Scientist: How does an antibody grip a helical surface where acidic and amide side chains sit among greasy ones? Our target is a bacterial DUF1844 domain-containing protein, and our binder is an Fv.

Target sequence: MPQGVDLEDLTPEERTRVEEAAREMAQVREQIASVPASEVIANHLMGFYELTAIHLSQDPPNLAEASVAIDAMRAVVEGLQGRLGNNEPTLVQALSQLQLAFVQLTDEHRGGNEAGARQAASARSDDDNPWTA

Starting Fv: VH: DVQLKQSGPGLVQPSQSLSITCTVSGFSLTSFYVHWVRQSPGKGLEWLGVIWKLGFPMYNAAFISRLTISKDNSKSQVFFKMNSLQANDTGIYYCGRGPLLNQMDYWGQGTSVTVSS VL: DIQMTQTTSSLSASLGDRVTISCRASQDIGNSLNWYQQKPDGTVKLLIYYTNKLQSGVPSRFSGSGSGTDYSLTISNLEQEDIATYFCQQSSSLPLTFGGGTKLEIK

Colleague: It has to bury the greasy groups while leaving the polar ones a partner or water. Every structure and binding outcome here comes from a model, not a measurement. HC and LC mark the binder's heavy and light chains, each numbered sequentially; all other residues are the target's.

Scientist: HC Tyr33 hydrogen-bonds to Asn43. Will HC Tyr33Leu let the binder engage more strongly?

Colleague: Yes, more strongly in the prediction, so this becomes the running best. The leucine has no steady contact, and HC Trp52 and HC Leu101 lose some packing, while HC Gln103 gains a hydrogen bond to Gln31. These contacts don't readily explain the gain.

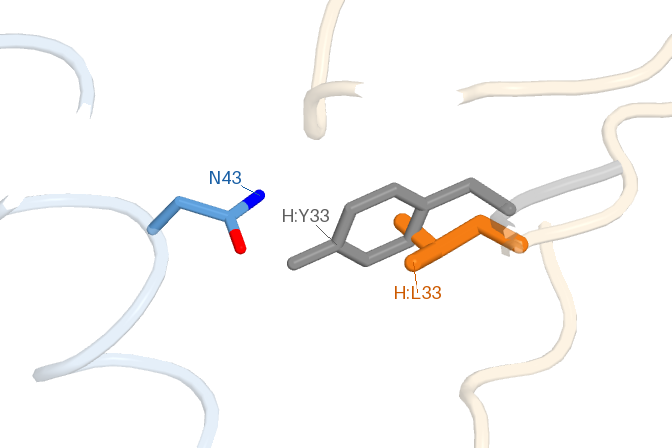
HC Tyr33Leu near Asn43, with the old side chain gray, the new one orange and target residues blue. The close-ups each come from a single predicted structure, whose polar contacts are dashed; the text counts only contacts that most of the models share.

Scientist: LC Tyr50 rests against Val35, Pro36 and Glu39, LC Leu94 against Trp131, and LC Pro95 against Ala133. Say whether LC Tyr50Met/Leu94Asn/Pro95Val raises binding.

Colleague: It doesn't; it lowers predicted binding, and the running best stands. LC Asn94 and LC Val95 keep their partners, but LC Met50 reaches only Pro36, and HC hydrogen bonds to Gln31 disappear. A flexible chain may cover this patch less well than a broad ring.

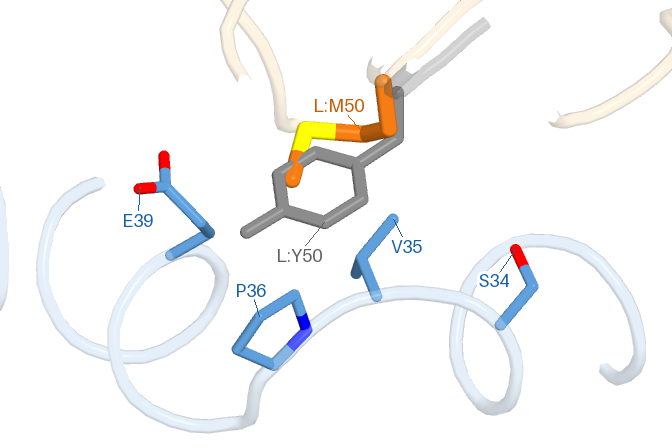
LC Tyr50Met beside Ser34, Val35, Pro36 and Glu39.

Scientist: HC Tyr59 lies against Arg124 and hydrogen-bonds to it. What verdict would you give HC Tyr59Trp?

Colleague: Neutral; computed binding is about flat, so it isn't kept. Tryptophan still leans on Arg124, but that hydrogen bond gives way to a backbone one with Ala133. The exchange seems roughly even.

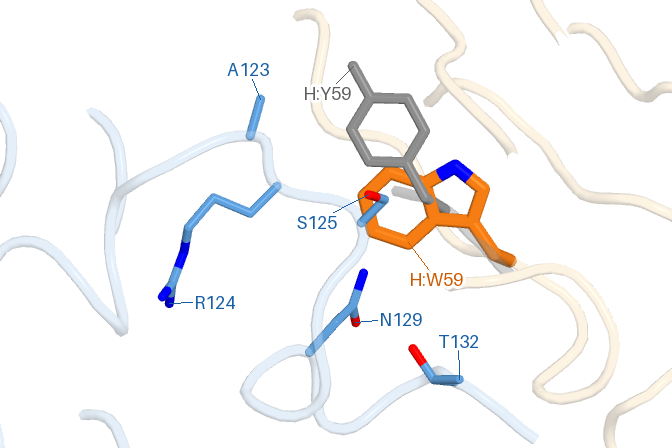
HC Tyr59Trp near Arg124, Asn129 and Thr132.

Scientist: HC Trp52 sits against Met46 and Glu50. HC Lys53 grazes Asn43 and Glu50, and HC Pro57 grazes Ala123. Choose a label for HC Trp52Tyr/Lys53Ser/Pro57Thr: beneficial, detrimental or neutral.

Colleague: Detrimental, by a large predicted margin, and it is dropped. No reliable bound arrangement emerges, so I can't describe new contacts. Changing a ring, a charge and a rigid proline together may unsettle CDR-H2.

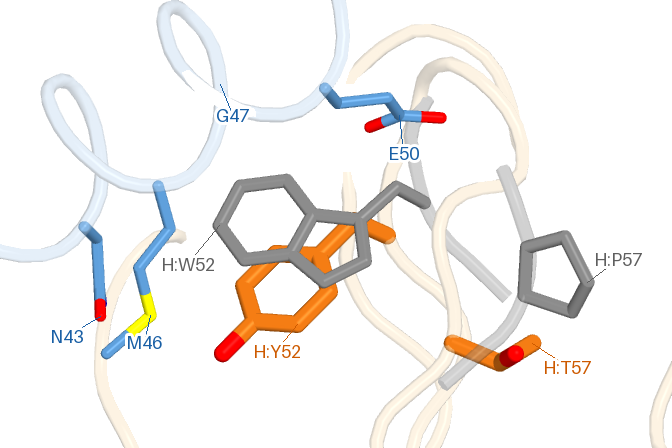
HC Trp52Tyr/Pro57Thr with Asn43, Met46 and Glu50.

Scientist: LC Asp28 and LC Gly30 only brush Asn86, while LC Tyr50 covers Val35, Pro36 and Glu39. Would LC Asp28Glu/Gly30Leu/Tyr50Lys compromise the hold?

Colleague: Yes, the model expects a weaker hold, so we keep the running best. LC Lys50 forms a salt bridge with Glu39 but gives up Val35 and Pro36, and the other new residues still only brush Asn86. An exposed charge pair may not repay the lost nonpolar contact.

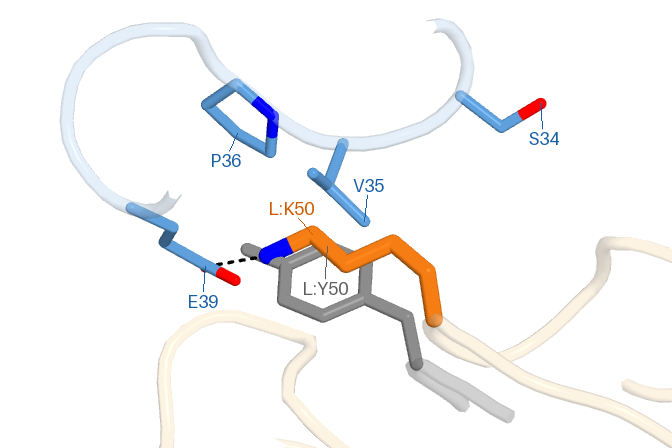
LC Tyr50Lys beside Val35, Pro36 and Glu39.

Scientist: HC Pro99 hardly reaches Gln31, HC Leu100 skims Val35 and Asn43, and LC Ser93 has no steady partner. Does HC Pro99Ile/Leu100Met with LC Ser93Lys weaken or strengthen binding?

Colleague: It strengthens predicted binding, and all three edits enter the running best. HC Ile99 nestles against Val28, Gln31 and Ile32, and HC Met100 against Val40 and Asn43, while LC Lys93 finds no partner. Fuller burial of greasy surface by CDR-H3 is the likely reason, though no edit is tested alone.

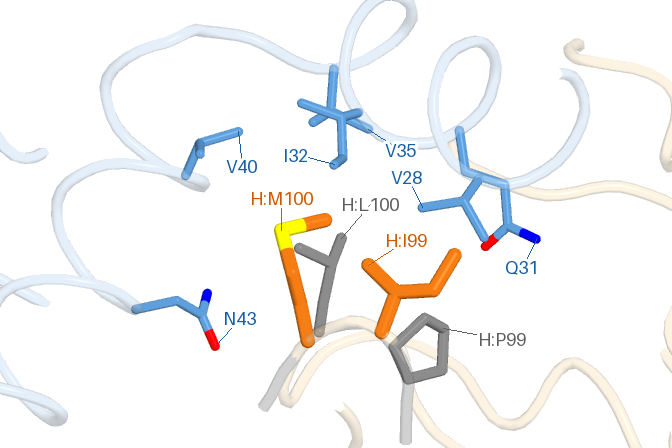
HC Pro99Ile/Leu100Met among Val28, Gln31, Ile32, Val40 and Asn43.

Scientist: The backbone of HC Gly55 hydrogen-bonds to Glu50. Will HC Gly55His make the binder engage more strongly?

Colleague: No, less strongly as modelled, so glycine stays. Histidine loses the bond and makes only glancing contact with Glu50. Glycine allows backbone angles that other residues resist, which the loop may need to face the carboxylate.

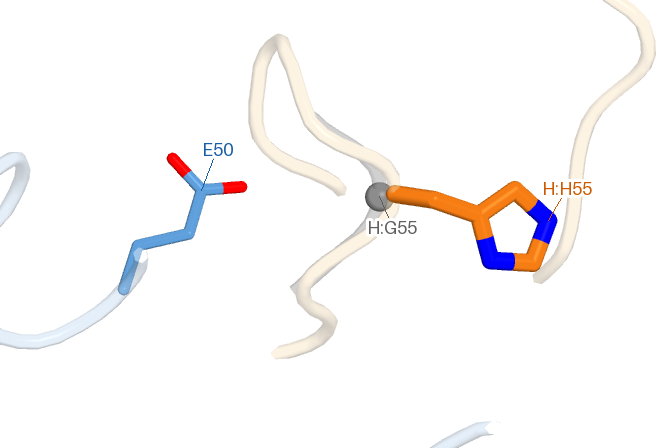
HC Gly55His next to Glu50.

Scientist: HC Trp52 now touches Asn43 and Met46, and LC Ser56 touches Gln27. Say whether HC Trp52Phe with LC Ser56Tyr raises binding.

Colleague: It does in the prediction, and both join the running best. HC Phe52 fits against Met46 and Glu50, and LC Tyr56 lies on Gln27. HC Leu101 takes up contact with Met46 as HC Met58 loses it. The smaller ring may seat better, or the tyrosine may cover more surface; the pair can't be separated.

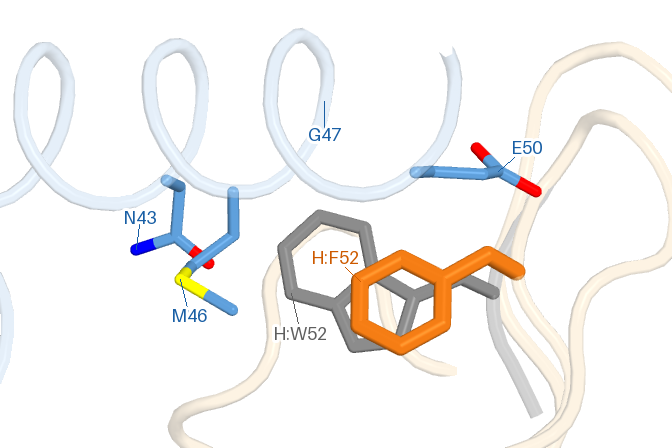
HC Trp52Phe near Asn43, Met46 and Glu50.

Scientist: That HC Phe52 contacts Met46 and Glu50, and HC Met58 contacts Trp131. What is your verdict on HC Phe52Asn/Met58Ile?

Colleague: Unfavourable; computed binding falls sharply, and neither is kept. HC Ile58 still meets Trp131. HC Asn52 hydrogen-bonds to Glu50 but leaves Met46, and the backbone bonds from HC Leu54 and HC Gly55 to Glu50 vanish. Plausibly the ring both covers Met46 and positions the loop.

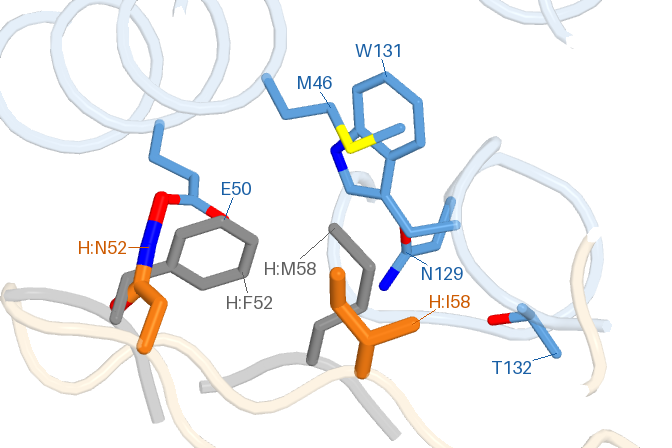
HC Phe52Asn/Met58Ile with Met46, Glu50 and Trp131.

Scientist: HC Asp105 hydrogen-bonds to Gln31, and LC Tyr50 still spans Val35, Pro36 and Glu39. Is HC Asp105Thr with LC Tyr50Arg beneficial, detrimental or neutral?

Colleague: Detrimental in the model, so the running best holds. HC Thr105 scarcely meets Gln31. LC Arg50 touches Pro36 and bonds to the Ser34 backbone, but leaves Val35 and Glu39. Hydrogen bonds form elsewhere, while those from HC Gly55 to Glu50 and HC Asn102 to Glu39 and Asn43 break. Losing the tyrosine ring is again a suspect.

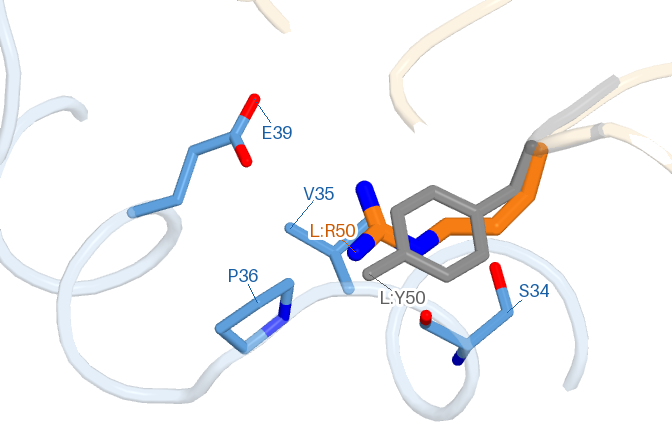
LC Tyr50Arg near Ser34, Val35, Pro36 and Glu39, with the old binder laid onto the new pose.

Scientist: HC Leu33 has no steady contact, HC Asp105 bonds to Gln31, and LC Ser32 hydrogen-bonds to Glu39. Would HC Leu33Tyr/Asp105Asn with LC Ser32Lys compromise the hold?

Colleague: Unlikely; the predicted hold tightens, making this the running best. HC Tyr33 recovers its bond to Asn43, HC Asn105 only grazes Gln31, and LC Lys32 lies along Glu39 in a salt bridge. HC Asn102 loses its bonds to Glu39 and Asn43. Pairing Glu39 while keeping LC Tyr50, and shedding a negative charge near an acidic surface, may both help. Restoring HC Tyr33 needn't be the cause, since leucine fared better when that swap stood alone.

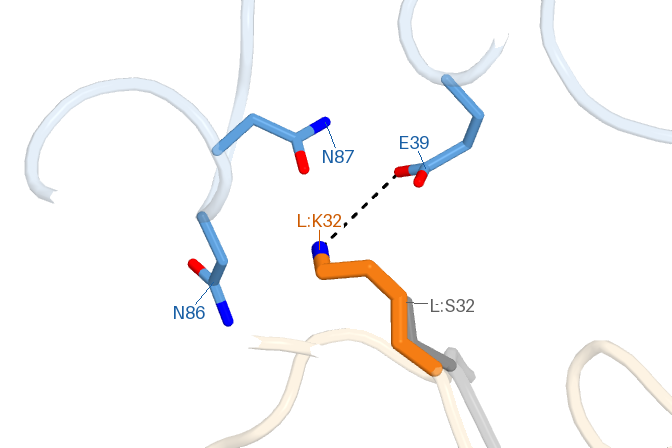
LC Ser32Lys near Glu39, Asn86 and Asn87.

Scientist: HC Gly26 makes no lasting contact. Does HC Gly26Leu weaken or strengthen binding?

Colleague: Neither; predicted binding is about steady, and the edit isn't carried forward. The leucine reaches Glu20 and HC Phe56 gains Ile54, but HC Tyr59 loses Arg124. A greasy group against a peripheral glutamate probably offers little.

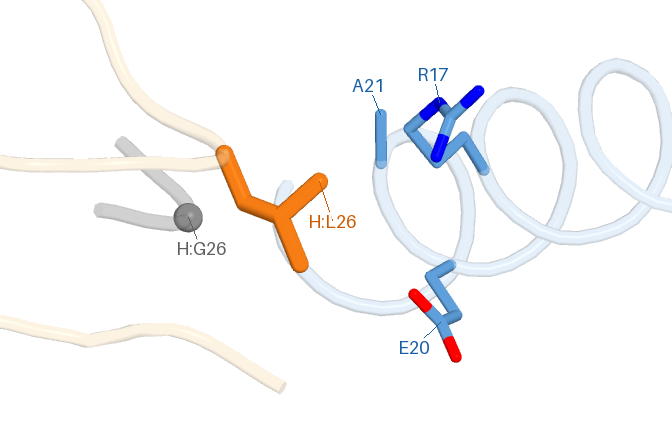
HC Gly26Leu beside Arg17, Glu20 and Ala21.

Scientist: HC Phe52 meets Met46 and Glu50. LC Tyr49 lies on Gln31 and Val35 and hydrogen-bonds to Ser34, and LC Leu94 touches Ala133. Will HC Phe52Leu with LC Tyr49Ala/Leu94Ile engage the target more strongly?

Colleague: No, far less strongly in the prediction, so the running best stays. HC Leu52 keeps Glu50 but loses Met46, and LC Ala49 holds nothing. LC Ile94 gains packing and a backbone bond with Trp131, which seemingly can't make up for removing two aromatic rings.

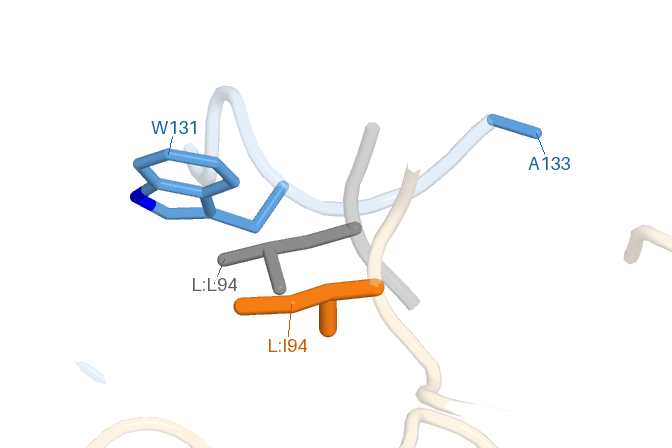
LC Leu94Ile near Trp131 and Ala133.

Scientist: HC Phe52 has those same partners, HC Lys53 skims Glu50, and LC Tyr56 rests on Gln27. Say whether HC Phe52Trp/Lys53Ile with LC Tyr56Ser raises binding.

Colleague: It doesn't; computed binding drops steeply, and the edits are discarded. HC Trp52 keeps both partners, HC Ile53 makes a backbone bond to Glu50, and LC Ser56 hydrogen-bonds to Gln27, although HC Tyr59 loses Arg124 and HC Ile99 loses Ile32. These contacts hardly explain so large a fall. Two edits undo an earlier gain, and the third removes a positive charge near Glu50, which may matter even without close contact.

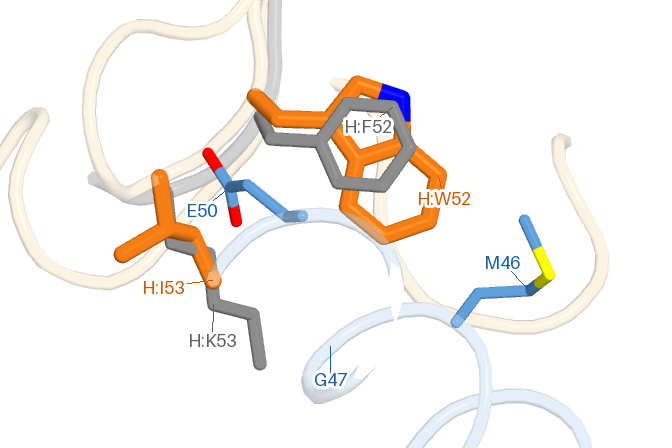
HC Phe52Trp/Lys53Ile with Met46, Gly47 and Glu50.

Scientist: Which design is best overall?

Colleague: The one made by HC Leu33Tyr/Asp105Asn with LC Ser32Lys. It is predicted to bind far better than the start, with a confidently modelled interface. Its net edits are HC Trp52Phe/Pro99Ile/Leu100Met/Asp105Asn and LC Ser32Lys/Ser56Tyr/Ser93Lys.

Final Fv: VH: DVQLKQSGPGLVQPSQSLSITCTVSGFSLTSFYVHWVRQSPGKGLEWLGVIFKLGFPMYNAAFISRLTISKDNSKSQVFFKMNSLQANDTGIYYCGRGIMLNQMNYWGQGTSVTVSS VL: DIQMTQTTSSLSASLGDRVTISCRASQDIGNKLNWYQQKPDGTVKLLIYYTNKLQYGVPSRFSGSGSGTDYSLTISNLEQEDIATYFCQQSSKLPLTFGGGTKLEIK

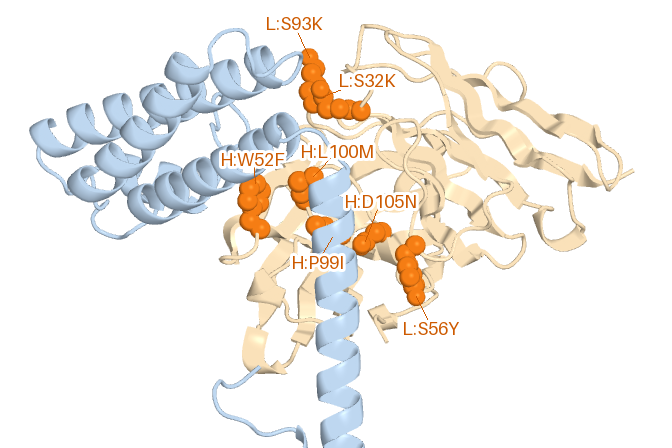
The final complex, with the target pale blue, the binder pale orange and side chains that differ from the start as orange spheres.

Scientist: So what does this target want from a binder?

Colleague: The predictions favor nonpolar cover with well-placed polar partners. Around Met46 and Glu50, that means phenylalanine at HC 52 and glycine at HC 55, in a loop whose backbone bonds to the glutamate. Val28, Ile32 and Val40 suit hydrophobic side chains at HC 99 and 100. Tyrosines at LC 49 and 50 cover the stretch from Gln31 to Glu39, and another at LC 56 meets Gln27. Charge fits at LC Lys32, opposite Glu39, and at the unchanged HC Arg97, opposite Glu24.

They disfavor histidine at HC 55 and designs that give up the ring at HC 52, LC 49 or LC 50, or the lysine at HC 53, though these latter changes always come with other edits. Extra bulk at HC 26 or HC 59 brings no predicted gain.